# Fitting a helical minibinder to a MutT/Nudix protein

A surface that mixes hydrocarbon with charge poses a double problem. A binder must cover the nonpolar groups while leaving nearby charges and backbone groups with water or a suitable partner. The target here, a MutT/Nudix protein from the unclassified Parcubacteria group, presented such a surface, with leucine, valine and phenylalanine among acidic and basic side chains. All structures and outcomes below were computed, and no affinity was measured.

Target sequence: MKPGIDHIGVAVCALILNENKEIFLAKRSQNCRNGKGYWEAPGGKVEFGERLADAIKREIYEEHGVEIEILKQFPAMDHIVPEEQQHWVTTAFVVGIEGEQAPKIMESDKCDAVGFFALDNLPQPLASITKIDIDYFIKQRSLQD

Starting binder, 78 residues: SEPLTPAEQAQFDIMFPLLLAVIKKNKDNDDDHAIWTEFKNAFYDEMYDKSPLSLEQNIRVLKAYRVKFDRIMAERRQ

The two are predicted to dock like this:
């Protein structure tokens, strides 16, 4: 059974902050079946028996080779893509990198580029779910003023 | 396990009543993970634009809070 296709899938992603309040984004490889060349917040599906926090820590370590500290967990969001017949429940985490680690590409067949970007200068094209998460992040900061 | 700097300790002390309030609110909740998550969200919301500390310093404060949280929760179960 394929999560998000045969049944509702559960996925997590990370808004990884640096000291300049920039966020980490990864560019999907041209070799990917979907979303070729799109920039996205890194993440992946939650595995059976896995807490959401453990899933995001595992995914970031596997994809970018860094340990993270979770600072905030966003509310769960619906991610429904009718044209692809996909349905996901997603949540994003605001995280920091532990220590003086630099994230890197660990899965070069899936990821063409990475970087930290200012919230007012995001790369294009940007994945739709990543834009939703970033917009929520920006809105929450504004409401706390 | 390095000691907090004076600035980090000041921030720890300011936010300590919040930790106690979250724990007290959850006196009948056995899910320590959920309680800790609630505190982290509140800590982040209070700290993001108001803290004079760097991100790395705030992470150090949060780690010190985890140690205190675990100790309080262990004592509560006795």
């Amino acid at each position: 059974m394929k999560p998000g296709i045969d049944h509702i899938g559960v996925a997590v992603c990370a808004l990884i902050l640096n000291e300049n309040k920039e966020i980490f984004l990864a560019k999907r490889s041209q070799n990917c079946r979907n979303g070729k060349g799109y920039w996205e917040a890194p993440g992946g599906k939650v595995e059976f028996g896995e807490r959401l926090a453990d899933a995001i820590k595992r995914e970031i370590y596997e994809e970018h080779g860094v340990e993270i500290e979770i600072l905030k967990q966003f509310p769960a969001m619906d991610h429904i893509v009718p044209e692809e017949q996909q349905h996901w429940v997603t949540t994003a985490f605001v995280v920091g990198i532990e220590g003086e680690q630099a994230p890197k590409i660990m899965e070069s067949d899936k990821c063409d580029a990475v970087g930290f970007f200012a919230l007012d200068n995001l790369p294009q094209p940007l994945a739709s779910i990543t834009k939703i998460d970033i917009d929520y992040f920006i809105k929450q900061r504004s409401l706390q003023d | 396990s390095e000691p907090l700097t004076p600035a980090e300790q000041a921030q720890f002390d300011i936010m300590f009543p919040l930790l106690l309030a979250v724990i007290k609110k959850n006196k009948d909740n056995d899910d320590d993970h959920a309680i800790w998550t609630e505190f982290k969200n509140a800590f982040y919301d209070e700290m993001y634009d108001k803290s004079p500390l760097s991100l790395e310093q705030n992470i150090r404060v949060l780690k010190a809070y985890r140690v205190k949280f675990d100790r309080i929760m262990a004592e509560r179960r006795q």

The binder engaged the target through its second and third helices. On helix 2, Y44 lay against target L71, K72 and V94, Y48 lay against target K21, F137 and R141, and D45 paired with target K72. On helix 3, L55 touched target L17 and N18, while I59 and L62 rested on target E69.

Each mutant was made from, and compared with, the best design so far, called the parent sequence.

## L62R

The substitution L62R lowered predicted affinity. The binder's leucine had rested against target E69, and although arginine could in principle pair with that carboxylate, the mutant could not be placed reliably on the target. With no contacts to explain the loss, L62 was retained.

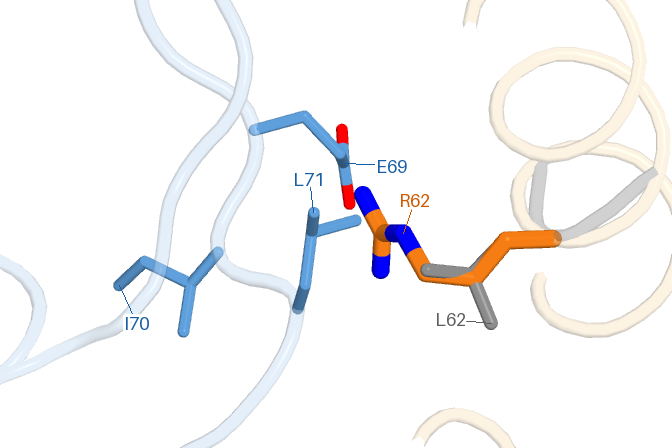
L62R overlaid on the parent's pose near target E69, I70 and L71, with the old side chain gray, the new one orange and target residues blue. Only one of the repeated predictions is pictured each time, with dashes for its possible hydrogen bonds; the text follows the consensus of the predictions, so the two can differ.

## Y44E/L62Y

Y44E/L62Y also scored below the parent sequence, and its binding position was uncertain. Glutamate put a charge where the binder's ring had covered target L71, K72 and V94, while tyrosine added bulk beside target E69. Either substitution could have contributed.

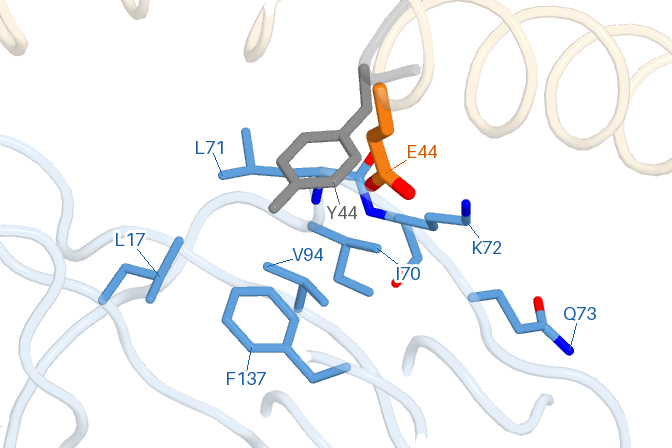
Y44E overlaid on the parent's pose, with target L71, K72 and V94.

## Y48L/K63R

Y48L/K63R was a poorer predicted binder, again without a dependable model of the complex. Leucine lacked the broad ring that had met target K21, F137 and R141, and the hydroxyl available for hydrogen bonding to R141. Arginine preserved the charge with which binder K63 had paired with target E98, making the lost ring the likelier, though unproven, cause.

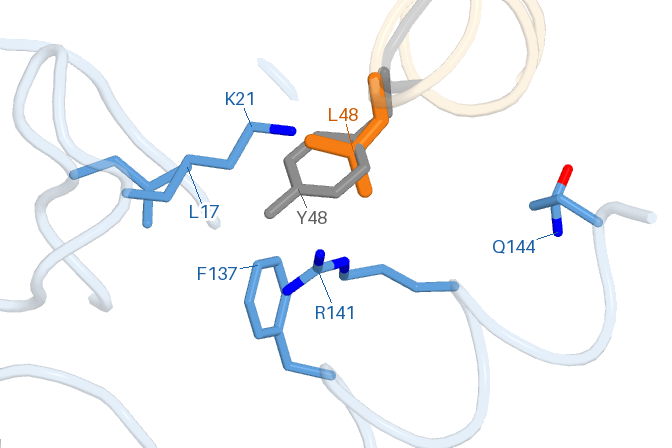
Y48L with target K21, F137 and R141.

## Y44D/L62G

Y44D/L62G was expected to reduce affinity, and no trustworthy pose emerged. Aspartate offered a short, charged side chain to target L71 and V94. Glycine removed the side chain facing target E69 and may also have loosened helix 3.

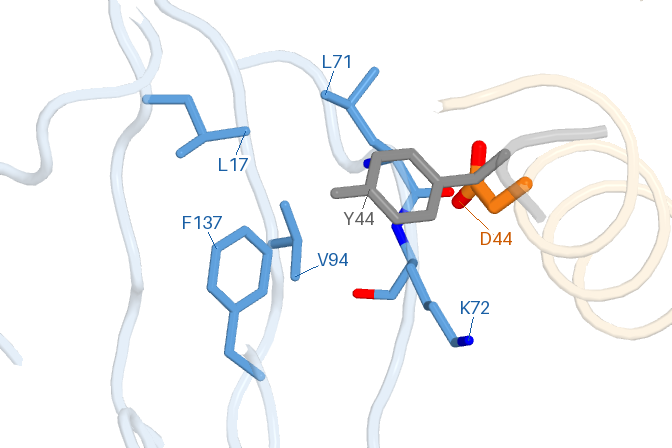
Y44D overlaid on the parent's pose, with target L71, K72 and V94.

## Y44E

Y44E alone scored below the parent sequence and left the pose unresolved, so this substitution could hurt without any change at binder position 62. Target K72 offered a nearby positive charge, but that apparently could not repay the loss of a ring over target L71 and V94. The starting design remained the parent sequence.

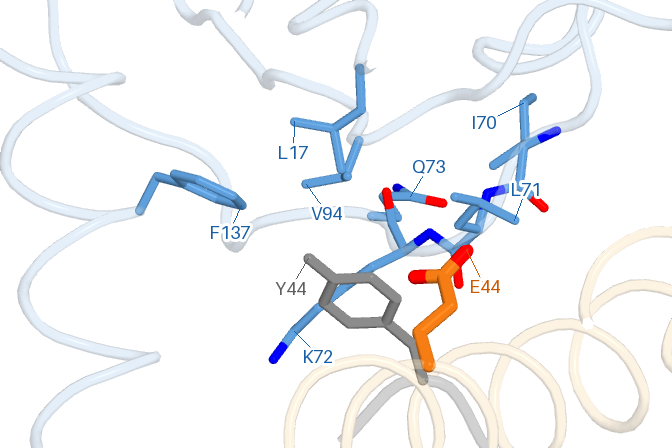
The single substitution Y44E overlaid on the parent's pose, near target L71, K72 and V94.

## H33Y/E56R

Predicted affinity was much higher for H33Y/E56R. Binder Y33 lay against target R51, as histidine had. At binder position 56, glutamate had been close to the like charge of target E19. Arginine removed that repulsion, kept the main-chain hydrogen bond to E19, and reached target G99 and E100, hydrogen bonding to the G99 backbone.

These contacts suggested E56R as the main contributor, although neither substitution was tested alone. Both were carried forward.

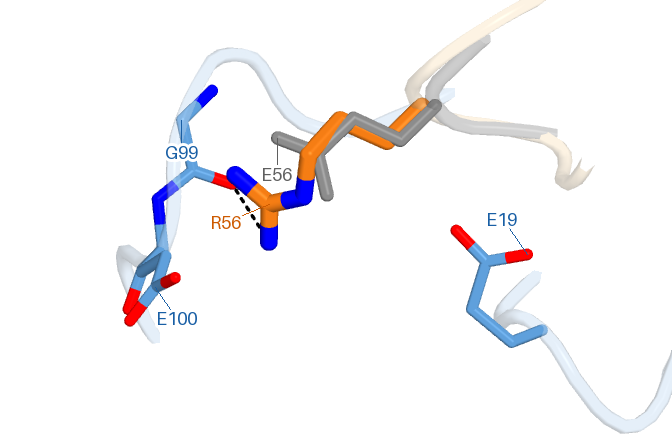
E56R with target E19, G99 and E100.

## K24E/L62R

K24E/L62R scored above its parent and became the new parent sequence. Binder position 24, on helix 1, had no lasting target contact with either side chain. Where leucine had merely rested on target E69, binder R62 formed a salt bridge with it and a hydrogen bond to the target I70 backbone. Binder R56 also paired with target E100, and binder I59 shifted from target G96 to L71, while binder K40 lost its hydrogen bond to I70.

L62R had been unfavorable in the starting design. The earlier substitutions may have settled the pose enough for arginine to find its partner, but an indirect effect of K24E could not be excluded.

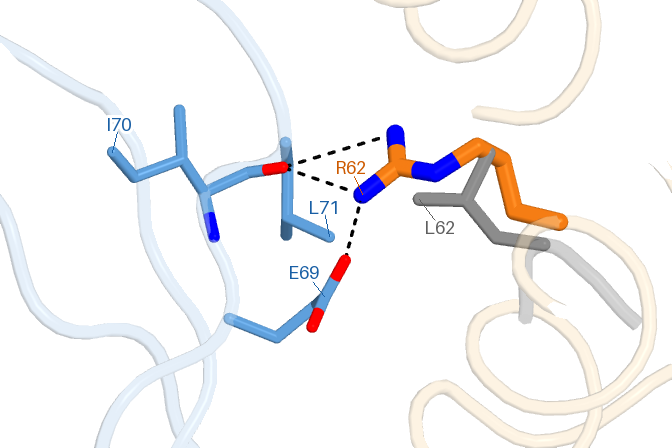
L62R with target E69, I70 and L71.

## Y44F

Y44F was expected to enhance affinity and was carried forward. In the parent sequence, the tyrosine touched target L71, K72, V94 and F137. Phenylalanine kept these contacts and added target L17, which binder Y48 now also reached, while binder D45 gained a salt bridge to target R141. Removing the hydroxyl probably let the ring settle into the nonpolar patch without burying a polar group.

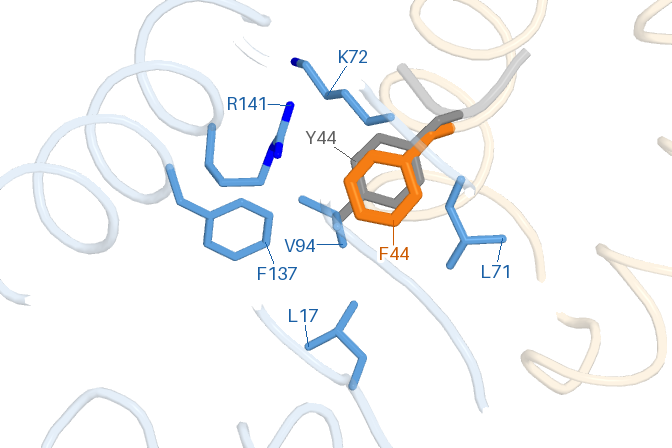
Y44F with target L17, L71, K72, V94 and F137.

## K50R/R71A

K50R/R71A left predicted affinity essentially unchanged. Binder R50 made a hydrogen bond to the backbone of target Q144, which lysine had not reached, and binder position 71 stayed clear of the target. An exposed hydrogen bond may gain little over one made with water. Neither substitution was kept.

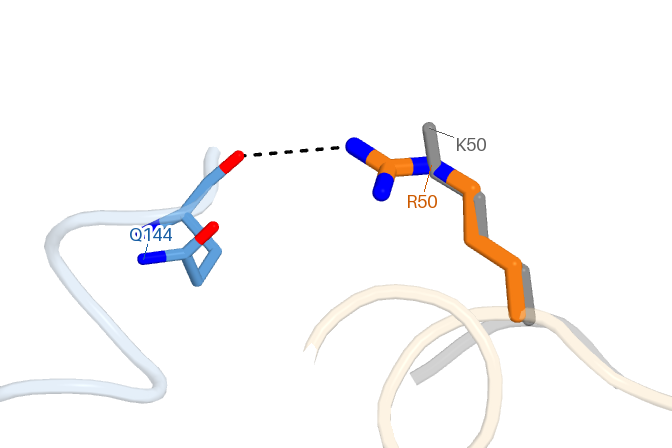
K50R with target Q144.

## Y33G/D45N

Y33G/D45N was a poorer predicted binder. Glycine gave up the contact with target R51. Asparagine exchanged the salt bridges from binder D45 to target K72 and R141 for a hydrogen bond to K72. A neutral amide plausibly suited this basic spot less well, but its cost could not be separated from that of the missing ring.

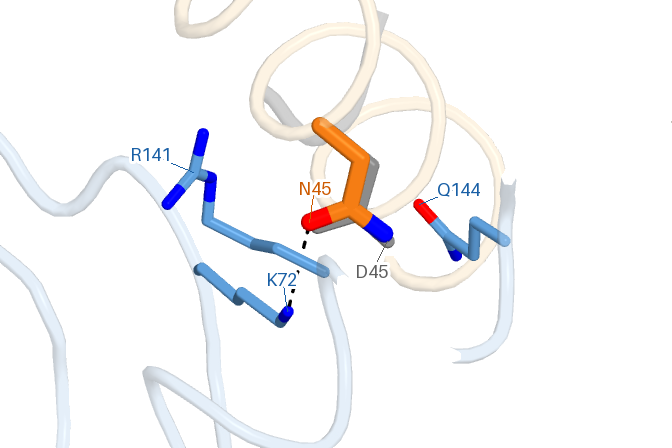
D45N with target K72, R141 and Q144.

## K50R

K50R alone scored level with the parent sequence and was not adopted. The arginine only grazed target Q144, suggesting that its earlier hydrogen bond was marginal. Binder K63 lost its contacts with target E69 and E98 at no evident cost.

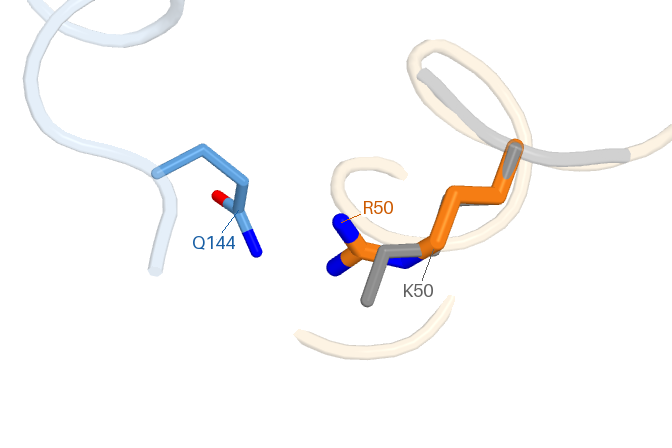
The single substitution K50R beside target Q144.

## F44L/R56Y

With F44L/R56Y, predicted affinity was far lower, and the binder adopted a different pose. Binder L44 made no persistent contact with the target. Binder Y56 lay against target L17 and K21, having lost the bonds to target E19, G99 and E100. Weakening both helices' attachments together may have caused the shift.

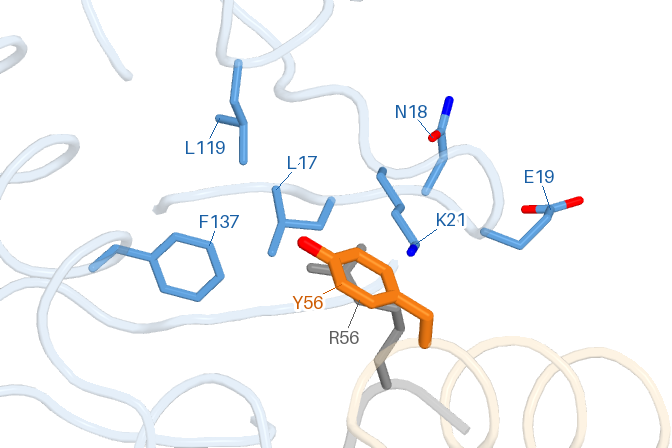
R56Y near target L17, E19 and K21, with the old binder overlaid on the new pose.

## K40S/R71A

K40S/R71A was expected neither to help nor to hurt. Binder K40 had only brushed target I70 and L71, whereas serine hydrogen bonded to the L71 backbone. Binder position 71 again made no steady contact. Other contacts were traded, with binder Y33 moving from target R51 to Q73, and the parent sequence was retained.

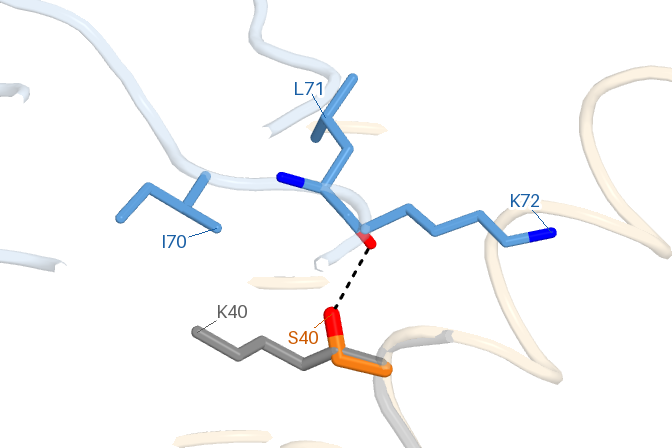
K40S with target I70, L71 and K72.

## Y33K/D49V

Y33K/D49V scored below the parent sequence. Lysine brought a positive charge close to target R51, where the binder's ring had rested. Valine still touched target Q144 but lost the salt bridge that binder D49 had made with target R141. Both substitutions worsened the charge match, so either might account for the result.

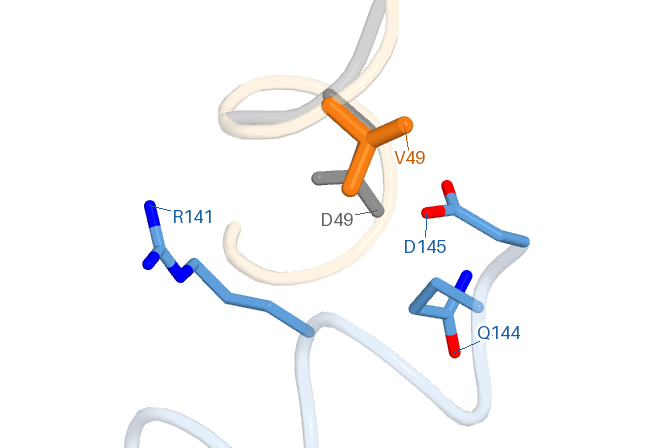
D49V with target R141, Q144 and D145.

## F44H/R62E

F44H/R62E was a much poorer predicted binder, with no reliable placement on the target. Histidine offered a smaller, polar ring to the patch around target L71 and V94. Glutamate replaced the binder's partner for target E69 with a like charge. Their separate effects remained unknown.

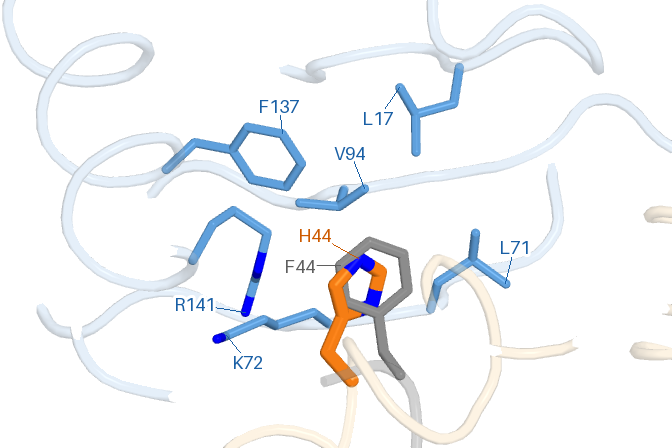
F44H overlaid on the parent's pose, with target L17, L71, V94 and F137.

## K40S/F44L

K40S/F44L was expected to reduce affinity. Serine again bonded to the target L71 backbone, with the same surrounding rearrangements as in the neutral K40S/R71A mutant, which pointed to F44L as the cause. Leucine kept contact with target L71, K72 and V94 but missed L17 and F137. It was suitably nonpolar but apparently too small to span the patch.

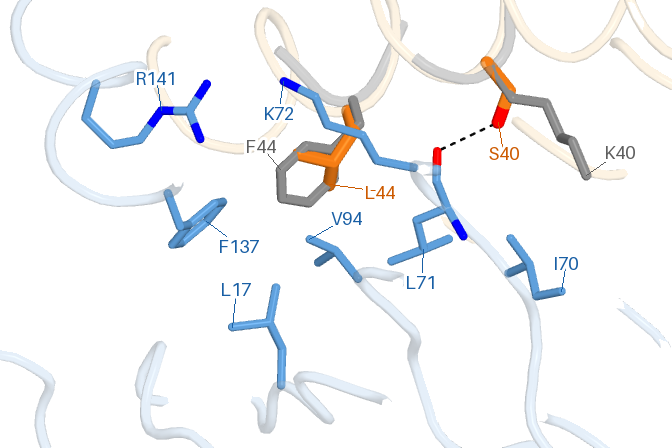
K40S/F44L with target L17, L71, V94 and F137.

## K40Y/I59K

Predicted affinity fell sharply with K40Y/I59K, despite new contacts at both positions. Binder Y40 lay along target I70, L71 and K72. Binder K59 paired with target E98 but gave up the isoleucine's contact with L71. Meanwhile, binder R56 and R62 lost their hydrogen bonds to the target G99 and I70 backbones. The added bulk, the added charge or both may have unsettled helix 3.

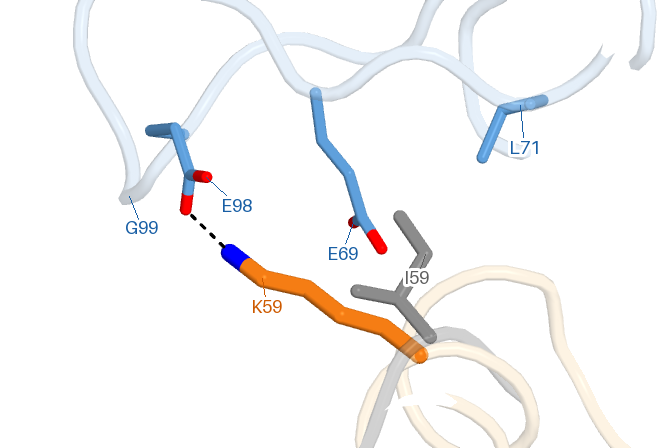
I59K with target E69, L71 and E98.

## L55N

L55N scored far below the parent sequence. Asparagine preserved the main-chain hydrogen bond to target E19 and added one to the target N18 backbone, but the leucine's contact with target L17 disappeared. Binder D45 also lost its salt bridge to target R141, while binder D49 gained one to target K21. The large effect of this single substitution suggested that covering L17 mattered more than an extra polar bond.

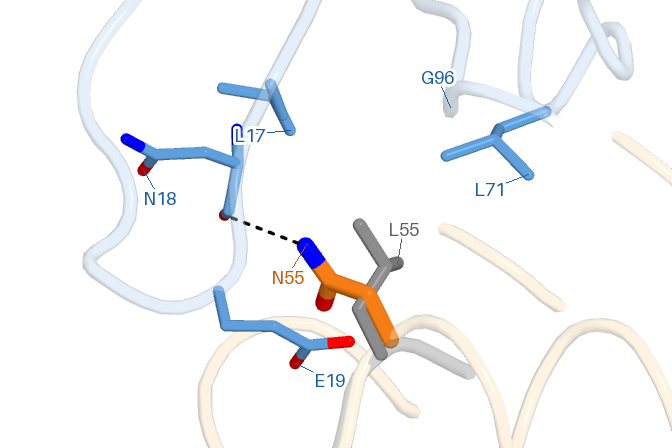
L55N with target L17, N18 and E19.

## Y48M/R56K

Y48M/R56K was expected to hurt affinity. Methionine still touched target K21 and R141 but lost L17, F137 and the backbone hydrogen bond to K21. Lysine kept the positive charge and the main-chain bond to target E19, yet no longer bonded to target G99 or E100. Both replacements made fewer contacts, and the loss could not be assigned to either alone.

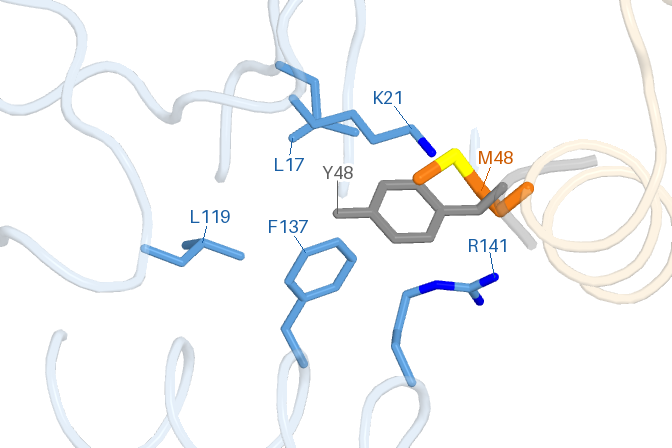
Y48M with target L17, K21, F137 and R141.

## The resulting design

The best design was the Y44F mutant, which carried K24E/H33Y/Y44F/E56R/L62R relative to the start. It was a far better predicted binder than the starting design, and its interface was modelled with confidence.

Final binder: SEPLTPAEQAQFDIMFPLLLAVIEKNKDNDDDYAIWTEFKNAFFDEMYDKSPLSLRQNIRVRKAYRVKFDRIMAERRQ

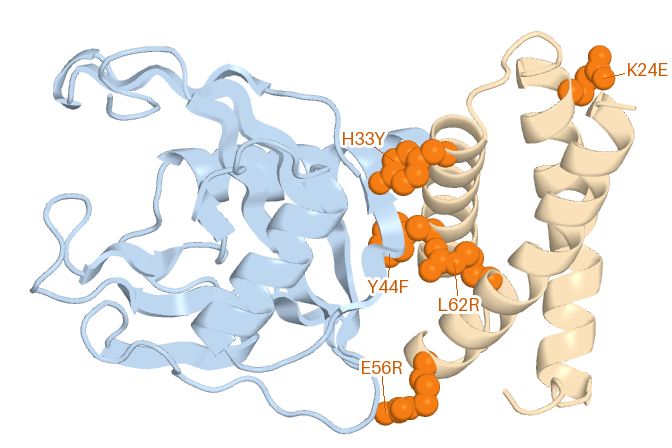
The final complex, with the target pale blue, the binder pale orange and the side chains that differ from the start as orange spheres.

## What the target wants from a binder

The predictions favor a nonpolar center. The clearest preferences are phenylalanine at binder position 44, spanning target L17, L71, V94 and F137, and leucine at 55, against target L17. Binder Y48 and I59 extend this cover and appear worth keeping, though they were changed only in double mutants.

Around that center, the predictions favor matched charges, also on the evidence of paired substitutions. Arginines at binder positions 56 and 62 meet target E100 and E69 while bonding to the target backbone, and aspartates at 45 and 49 face the basic region of target K72 and R141. Binder Y33 rests on target R51, and binder N41, never varied, bonds to the target Q73 backbone. Binder positions 50 and 71 tolerated the substitutions tried, as did position 40 with serine.

The predictions argue against charged or smaller side chains at binder position 44, against like charges facing each other, and against trading nonpolar contact for a new hydrogen bond or salt bridge.